Scientist: What surface does the binder cover on this target, a SET domain-containing protein from Bacteroidota? Here are the sequences.

Target: MALLEKHLEVRESSIPGAGKGLFTDKHIPKGTRIVEYKGRIRTWKEVENEDDNYYIFYVNEDRIIDASNHQKSLARFINDAKGLQKIKGLSNNAQFVIDGLRVFVDAIKDIPAGNEIFLGYGKEYWQVIRTNQKLDAKNK

Starting binder: MSEELLEELRSAESPKDFLRKAAKALEDVDLDSEEEVEELLEIAGEALAGQVPPAYISFLLAKIRRIIEIIKERGFESFEEMERYVFSRQ

Predicted starting complex, target first:
């Protein structure tokens, strides 16, 4: 199901040197589910030795979401506002949310029309990673 | 939080270099202590913030866990031996 994808646009990021970014053409209220991190479903064995694929999300050993070369995967373009270059006035406004085995991007604050969507690394994302890794170890 | 470890990991020039630095840091971690392992992983994720696509952080942390599993299962006499075994095809 497409969430807000028809309102999202890929263009040069507001962060110099970051390449492409993901922008909204409409206001997104805080708490809105924006887009899914879509891709091919692969396994750890399929991807563990790939050195040049930066568009993968590890859910568990049997479910790695590979967004590389996936035309419908807009979430792969989302940058971290906290990253390479501190730009005054830019901050993270979204986060990853895992719902079952699917990965979504949810707004954590209002995102004005025309703005770039940013998400990064934080305690919530770490807790998801931590939980999934513990489940993997236990199931072996 | 260890600021020294964070800065060392942030200095990595590539994902492979990052993984080597993380593996070196494991020498100072009690690998049987989940709390110490999680502390290293949390710092490692913080070091990656803004340097790689956000989704990729989950994958790199999983690779560190795999390295820990290899160390615990096989054992190594030195970092150099472990490095050759784990990273030899790079």
């Amino acid at each position: 199901m497409a969430l807000l994808e028809k309102h999202l646009e890929v263009r040069e990021s507001s962060i110099p040197g970051a390449g492409k970014g993901l922008f909204t053409d409409k206001h997104i209220p805080k708490g809105t589910r924006i887009v899914e991190y879509k891709g091919r479903i692969r396994t750890w064995k399929e991807v563990e030795n790939e050195d040049d694929n930066y568009y993968i999300f590890y859910v568990n050993e049997d479910r790695i979401i590979d967004a590389s070369n996936h035309q419908k995967s807009l979430a792969r373009f989302i940058n971290d506002a906290k990253g390479l270059q501190k730009i005054k006035g830019l901050s993270n406004n979204a986060q990853f949310v895992i719902d079952g085995l699917r990965v979504f991007v949810d707004a954590i604050k209002d995102i004005p029309a025309g703005n770039e969507i940013f998400l990064g690394y934080g305690k919530e994302y770490w807790q998801v990673i931590r939980t999934n890794q513990k489940l993997d170890a236990k199931n072996k | 939080m260890s600021e020294e470890l964070l800065e060392e990991l942030r200095s990595a020039e590539s994902p492979k270099d990052f993984l080597r630095k993380a593996a070196k840091a494991l020498e100072d971690v009690d690998l049987d202590s989940e709390e110490e392992v999680e502390e290293l992983l949390e710092i490692a994720g913080e070091a990656l913030a803004g340097q790689v696509p956000p989704a990729y952080i989950s994958f790199l942390l999983a690779k560190i866990r795999r390295i820990i599993e290899i160390i615990k299962e096989r054992g190594f006499e030195s970092f150099e031996e472990m490095e050759r075994y784990v990273f030899s095809r790079q």

Colleague: It covers an aromatic-rich patch, including target W44, Y54, F57, Y58, Y121 and W126, with basic R130 and K134 at one edge. The binder's third and fourth helices make most of the contacts. Every structure and outcome here is a model's prediction, not a laboratory measurement. Each trial makes substitutions in the best binder so far, the baseline, and is compared with it.

Scientist: What does E46V+L61V do?

Colleague: It is expected to hurt. In the third helix, position 46 gives up its faint contact with target K82 and Y121. In the fourth, L61 reaches target W126 and I129, whereas the shorter valine reaches only W126. Thinner hydrophobic packing may be the cost.

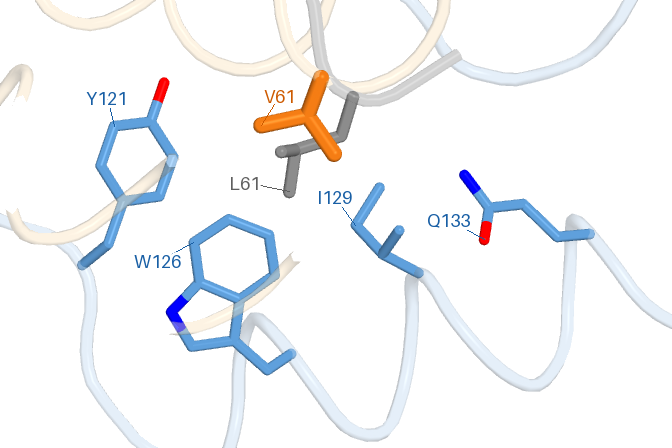
L61V near target W126 and I129, with the old side chain gray, the new one orange and target residues blue. Throughout, dashed lines are the polar contacts of just the one model drawn; some don't hold up in repeat predictions, and the text doesn't count them.

Scientist: And E46D+A55D?

Colleague: This pair is also expected to hurt. D46 has no lasting contact. In the fourth helix, D55 adds a hydrogen bond to target Y37 but loses alanine's backbone bond to target Y125. It sits against target F57 and F96, where burying a charge is probably costly.

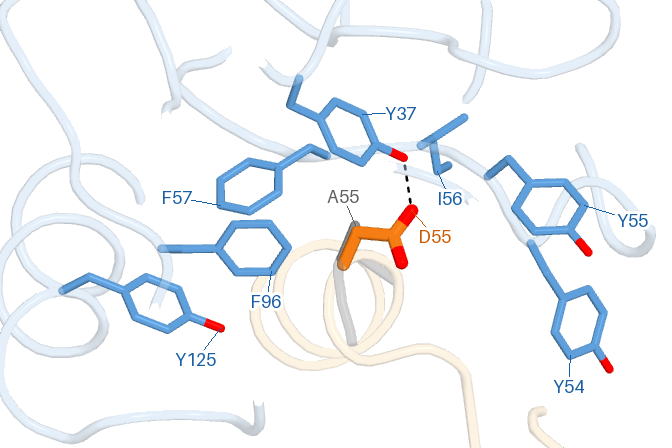
A55D among target Y37, F57, F96 and Y125.

Scientist: How about A49H+R66W?

Colleague: The expectation is that it hurts. In the loop between those helices, H49 turns a glancing contact into a hydrogen bond with target D80 and packing against K82, G120 and Y121. In the fourth helix, W66 keeps arginine's contact with target W44 and removes a positive charge near target K140. Both look reasonable, so the contacts don't explain the result.

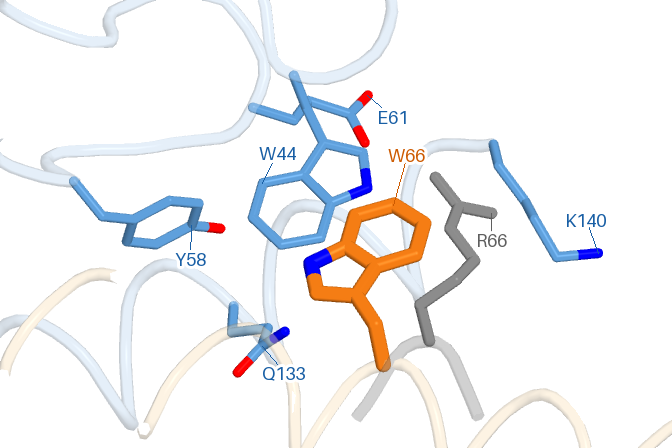
R66W near target W44, E61 and K140.

Scientist: What about E34D+R66W?

Colleague: That is expected to hurt as well. In the third helix, D34 forms a salt bridge with target K134, which glutamate merely rested against. W66 again lies on target W44. Tryptophan may suit this charged neighborhood poorly, though it never appears alone.

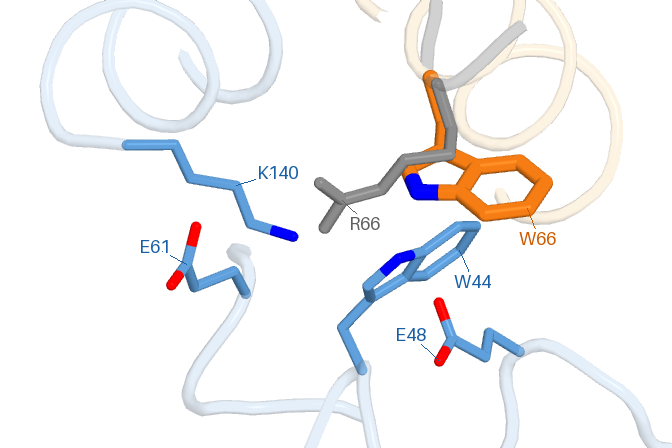
R66W with target W44, E48, E61 and K140.

Scientist: What happens with E38K+A62G?

Colleague: It is expected to hurt badly. E38, in the third helix, forms salt bridges with target R130 and K134, and a positive lysine cannot. Glycine at 62 loosens the contact with target Y58 and may also destabilize the fourth helix.

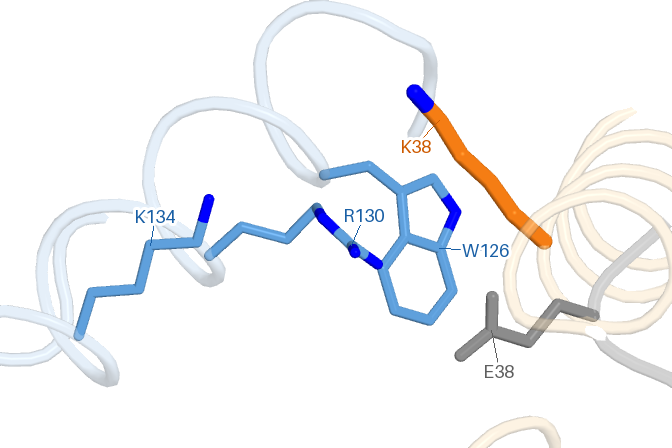
E38K facing target W126, R130 and K134.

Scientist: And I43L+E46Y?

Colleague: This one is expected to help, and it becomes the baseline. Glutamate at 46 only brushes target K82 and Y121, but tyrosine settles against Y121, and binder E42 gains a backbone hydrogen bond to that residue. Neither residue at 43 holds a target contact. Aromatic packing is a plausible reason, although the substitutions aren't separated.

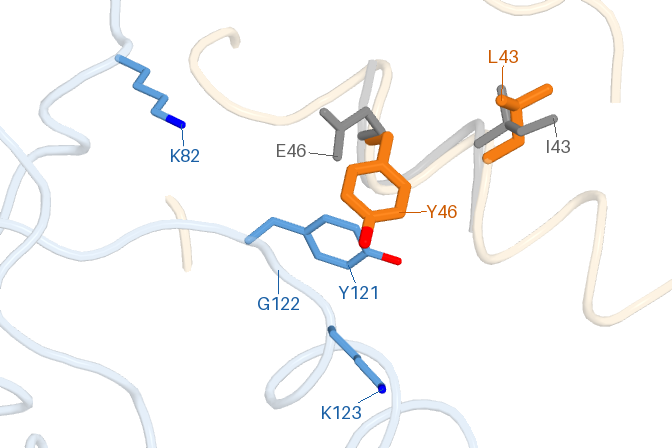
E46Y and I43L, with target K82, Y121, G122 and K123.

Scientist: Where does S58W+E69Q land?

Colleague: It is expected to hurt. In the fourth helix, tryptophan reaches target F96, I98 and V128 but forfeits serine's hydrogen bond to the target Y58 backbone. Q69 loses a salt bridge to target K140. Binder E38 and Y46 also shed contacts, so the bulky ring may be nudging the interface apart.

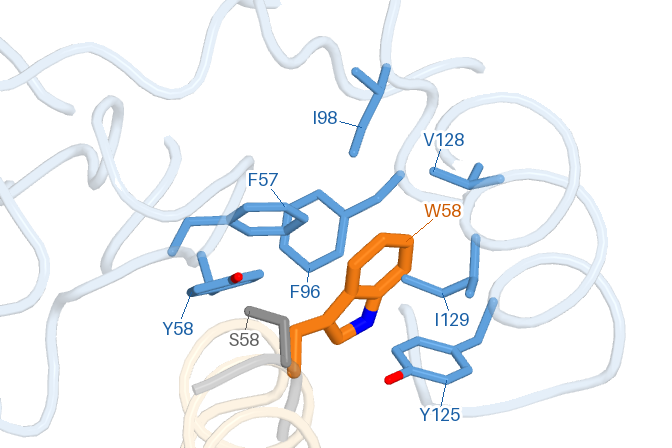
S58W among target F57, Y58, F96, I98 and Y125.

Scientist: What does A55S+F59Y do?

Colleague: We expect it to help, so both substitutions carry forward. In the fourth helix, S55 keeps alanine's contacts and adds hydrogen bonds to target Y37 and the I56 backbone, without aspartate's charge. Y59 keeps phenylalanine's packing against target W44, V47 and I56, reaches Y58 and bonds to the V47 backbone. Each added hydroxyl seems to find a partner without disturbing the fit.

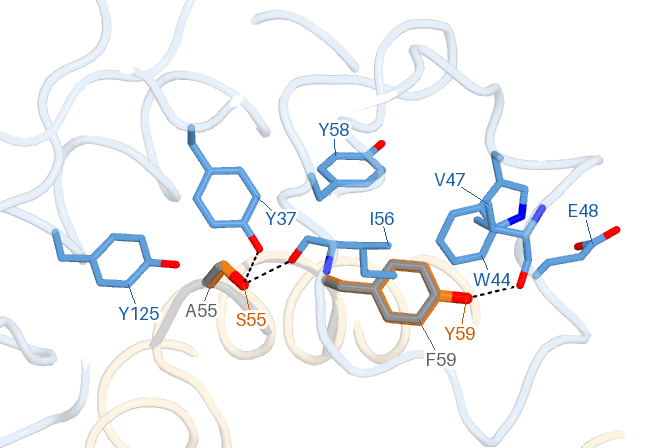
A55S and F59Y near target Y37, W44, V47 and I56.

Scientist: How does E42D+Y59R fare?

Colleague: It is expected to hurt severely. The model cannot place this binder reliably, so there are no new contacts to read. In the baseline, E42 touches target Y121 and W126, and Y59 fills a largely hydrophobic site that probably suits a charged arginine poorly.

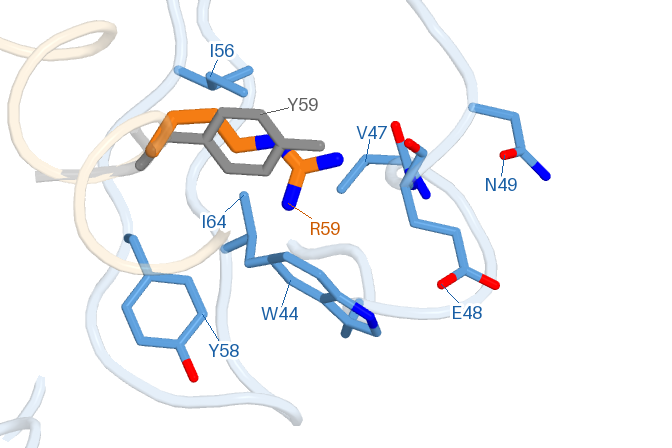
Y59R laid onto the baseline's pose, near target W44, V47 and I56.

Scientist: And Y56L+Y59K?

Colleague: Again it is expected to hurt a great deal, and no dependable binding arrangement emerges. The fourth helix loses the ring at 56, which lies against target Y54 and I56, along with the ring at 59. Flexible, charged lysine is presumably a poor stand-in beside target V47.

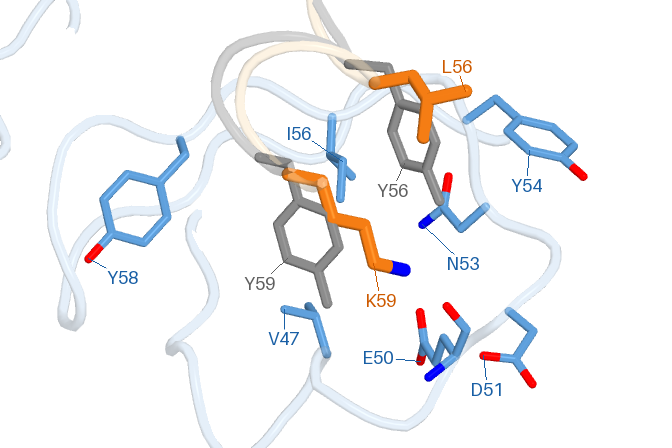
Y59K and Y56L laid onto the baseline's pose, near target V47, Y54 and I56.

Scientist: What about E38R+R66I?

Colleague: That is expected to hurt sharply. R38 replaces the salt bridges to target R130 and K134 with a like charge beside R130. I66 still touches target W44 but loses the salt bridge that R66 makes with target E61 in this baseline. Together with the lysine result, this suggests position 38 needs its negative charge.

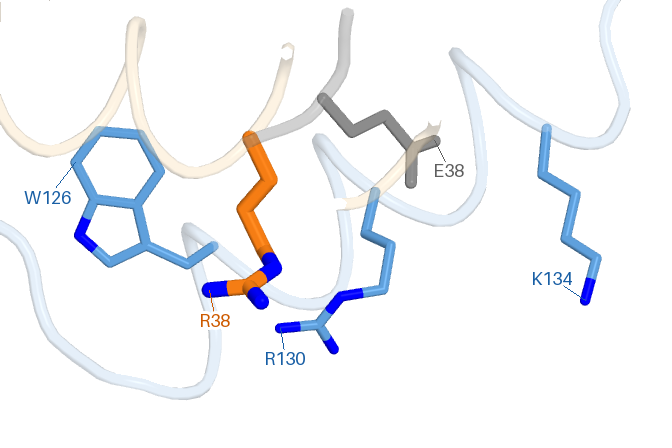
E38R beside target W126, R130 and K134.

Scientist: What comes of P15S+A23L?

Colleague: It is expected to help, giving a new baseline. Both lie in the second helix. S15 touches target Y54 more lightly than proline, and position 23 stays off the target. Elsewhere, binder Y46 gains contact with target G122 and a hydrogen bond to the K123 backbone, while binder S55 and S58 lose their contacts with target Y125. The benefit may be indirect, through the binder's own fold.

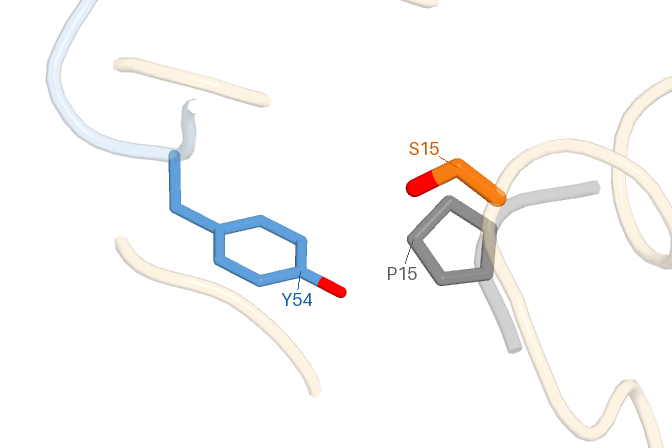
P15S next to target Y54.

Scientist: And P54W+Y59I?

Colleague: It is expected to hurt greatly, leaving the binder's placement uncertain. P54, at the start of the fourth helix, nestles against target L119 and G120, where tryptophan may be too large. Isoleucine at 59 is hydrophobic but lacks tyrosine's flat ring and hydroxyl. Either could be responsible.

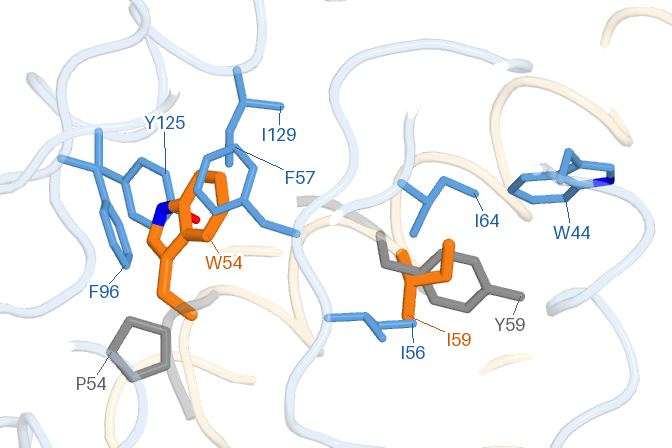
P54W and Y59I laid onto the baseline's pose, near target W44, I56, F96 and Y125.

Scientist: How does E42D+R65K compare?

Colleague: Though conservative, it is expected to hurt a lot. The shorter D42 still bonds to target Y121 but no longer reaches W126. In the fourth helix, K65 loses arginine's hydrogen bond to target Q133. Binder Y46 also lets go of target G122 and K123. Reach seems to matter even when charge is preserved.

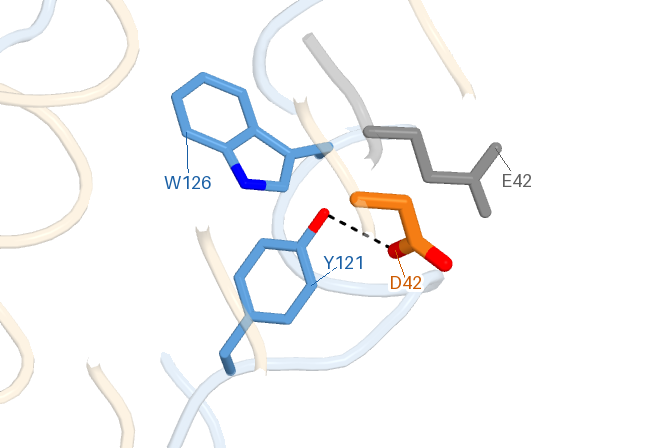
E42D with target Y121 and W126.

Scientist: What about Y46E+Y59F?

Colleague: This pair is expected to hurt heavily. Both restore starting residues. E46 loses tyrosine's hold on target Y121, G122 and K123. F59 still fits against target W44, V47 and I56 but cannot bond to the V47 backbone. That supports the tyrosines without showing which matters more.

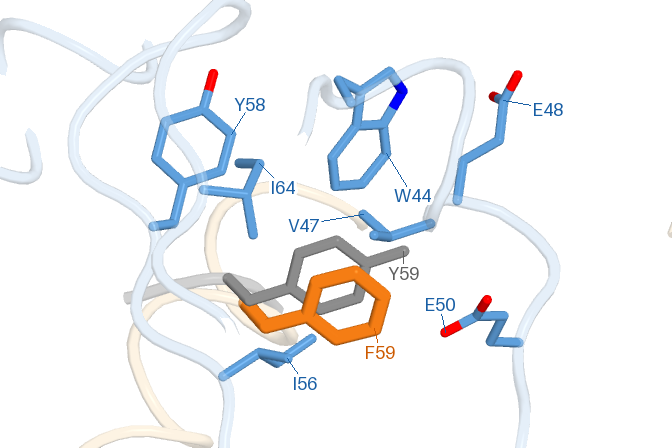
Y59F among target W44, V47, E48 and I56.

Scientist: And E42A+V52I?

Colleague: We expect it to hurt considerably. A42 loses glutamate's contacts with target Y121 and W126, while I52, in the loop, picks up target Y54. As with aspartate at 42, binder Y46 slips from target G122 and K123, and E38 loses its salt bridge to target K134. The longer glutamate may steady this side of the interface.

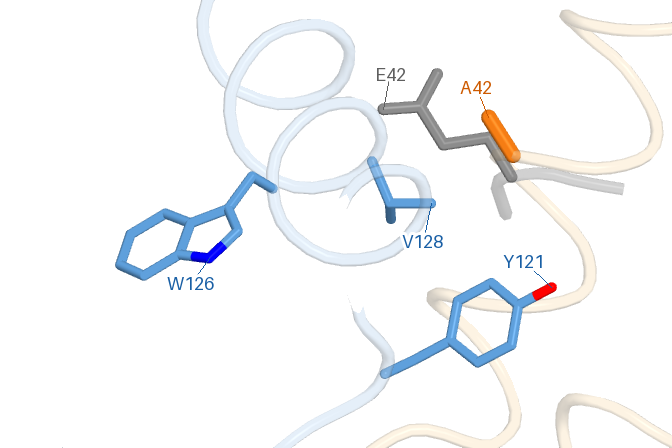
E42A near target Y121, W126 and V128.

Scientist: What does Y56F+I57F do?

Colleague: It is expected to hurt. F56 keeps target Y54 and I56 and adds D51 and N53, while binder F57 adds target Y125 to isoleucine's contact with Y121. However, binder Y46 and S55 lose hydrogen bonds to the target backbone. The extra packing may come at the expense of those bonds.

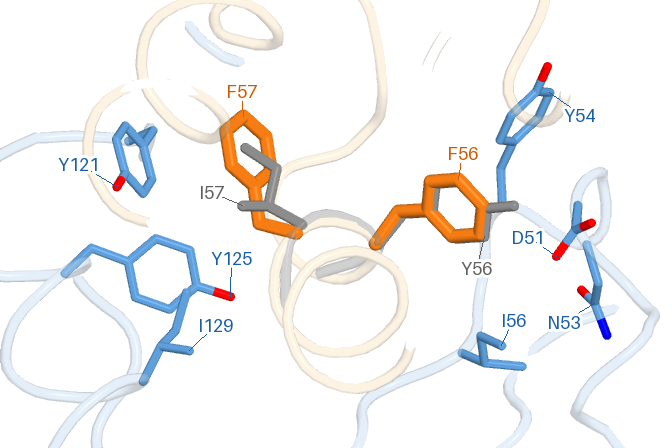
Y56F and I57F near target Y54, I56, Y121 and Y125.

Scientist: And G50N+Y59S?

Colleague: It is expected to hurt substantially. In the loop, N50 rests on target G83, which glycine only grazes. S59 bonds to the backbone of target I56 and Y58 but abandons W44 and V47. The binder shifts, and its E38 loses target W126, R130 and K134. A hydroxyl apparently cannot replace the ring, though losing glycine's flexibility may contribute.

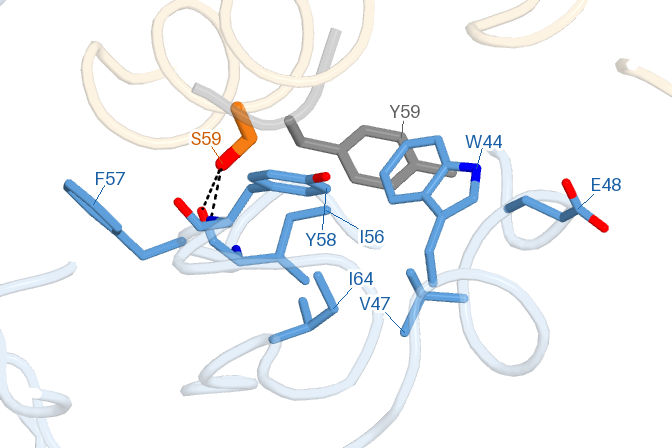
Y59S with target W44, V47, I56 and Y58.

Scientist: Which design is best overall?

Colleague: The one carrying P15S+A23L+I43L+E46Y+A55S+F59Y. It is predicted to be far better than the start, with a confidently modelled interface.

Final binder: MSEELLEELRSAESSKDFLRKALKALEDVDLDSEEEVEELLELAGYALAGQVPPSYISYLLAKIRRIIEIIKERGFESFEEMERYVFSRQ

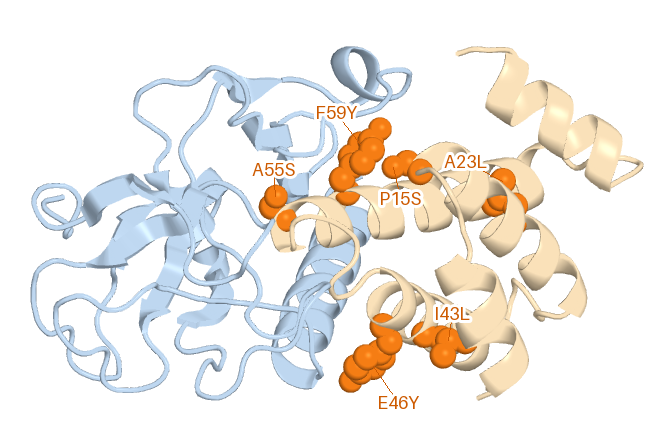
The final complex, with the target pale blue, the binder pale orange and side chains that differ from the start as orange spheres.

Scientist: So what does this target want from a binder?

Colleague: The predictions favor tyrosine at binder position 59, with its ring against target W44, V47 and I56 and a hydrogen bond to the backbone. They favor another tyrosine at 46, against target Y121, and small, uncharged serines at 55 and 58 that bond to the target backbone. Glutamate suits 38, opposite target R130 and K134, and 42, where it reaches target W126. They also favor keeping binder P54, Y56, I57 and L61 for packing, and R65 and R66 for polar contacts with target Q133 and E61.

Because substitutions come in pairs, each preference is an inference. The predictions argue against positive charge at 38, shorter side chains at 42 or 61, a buried charge at 55, bulky rings at 54 or 58, and non-aromatic residues at 59.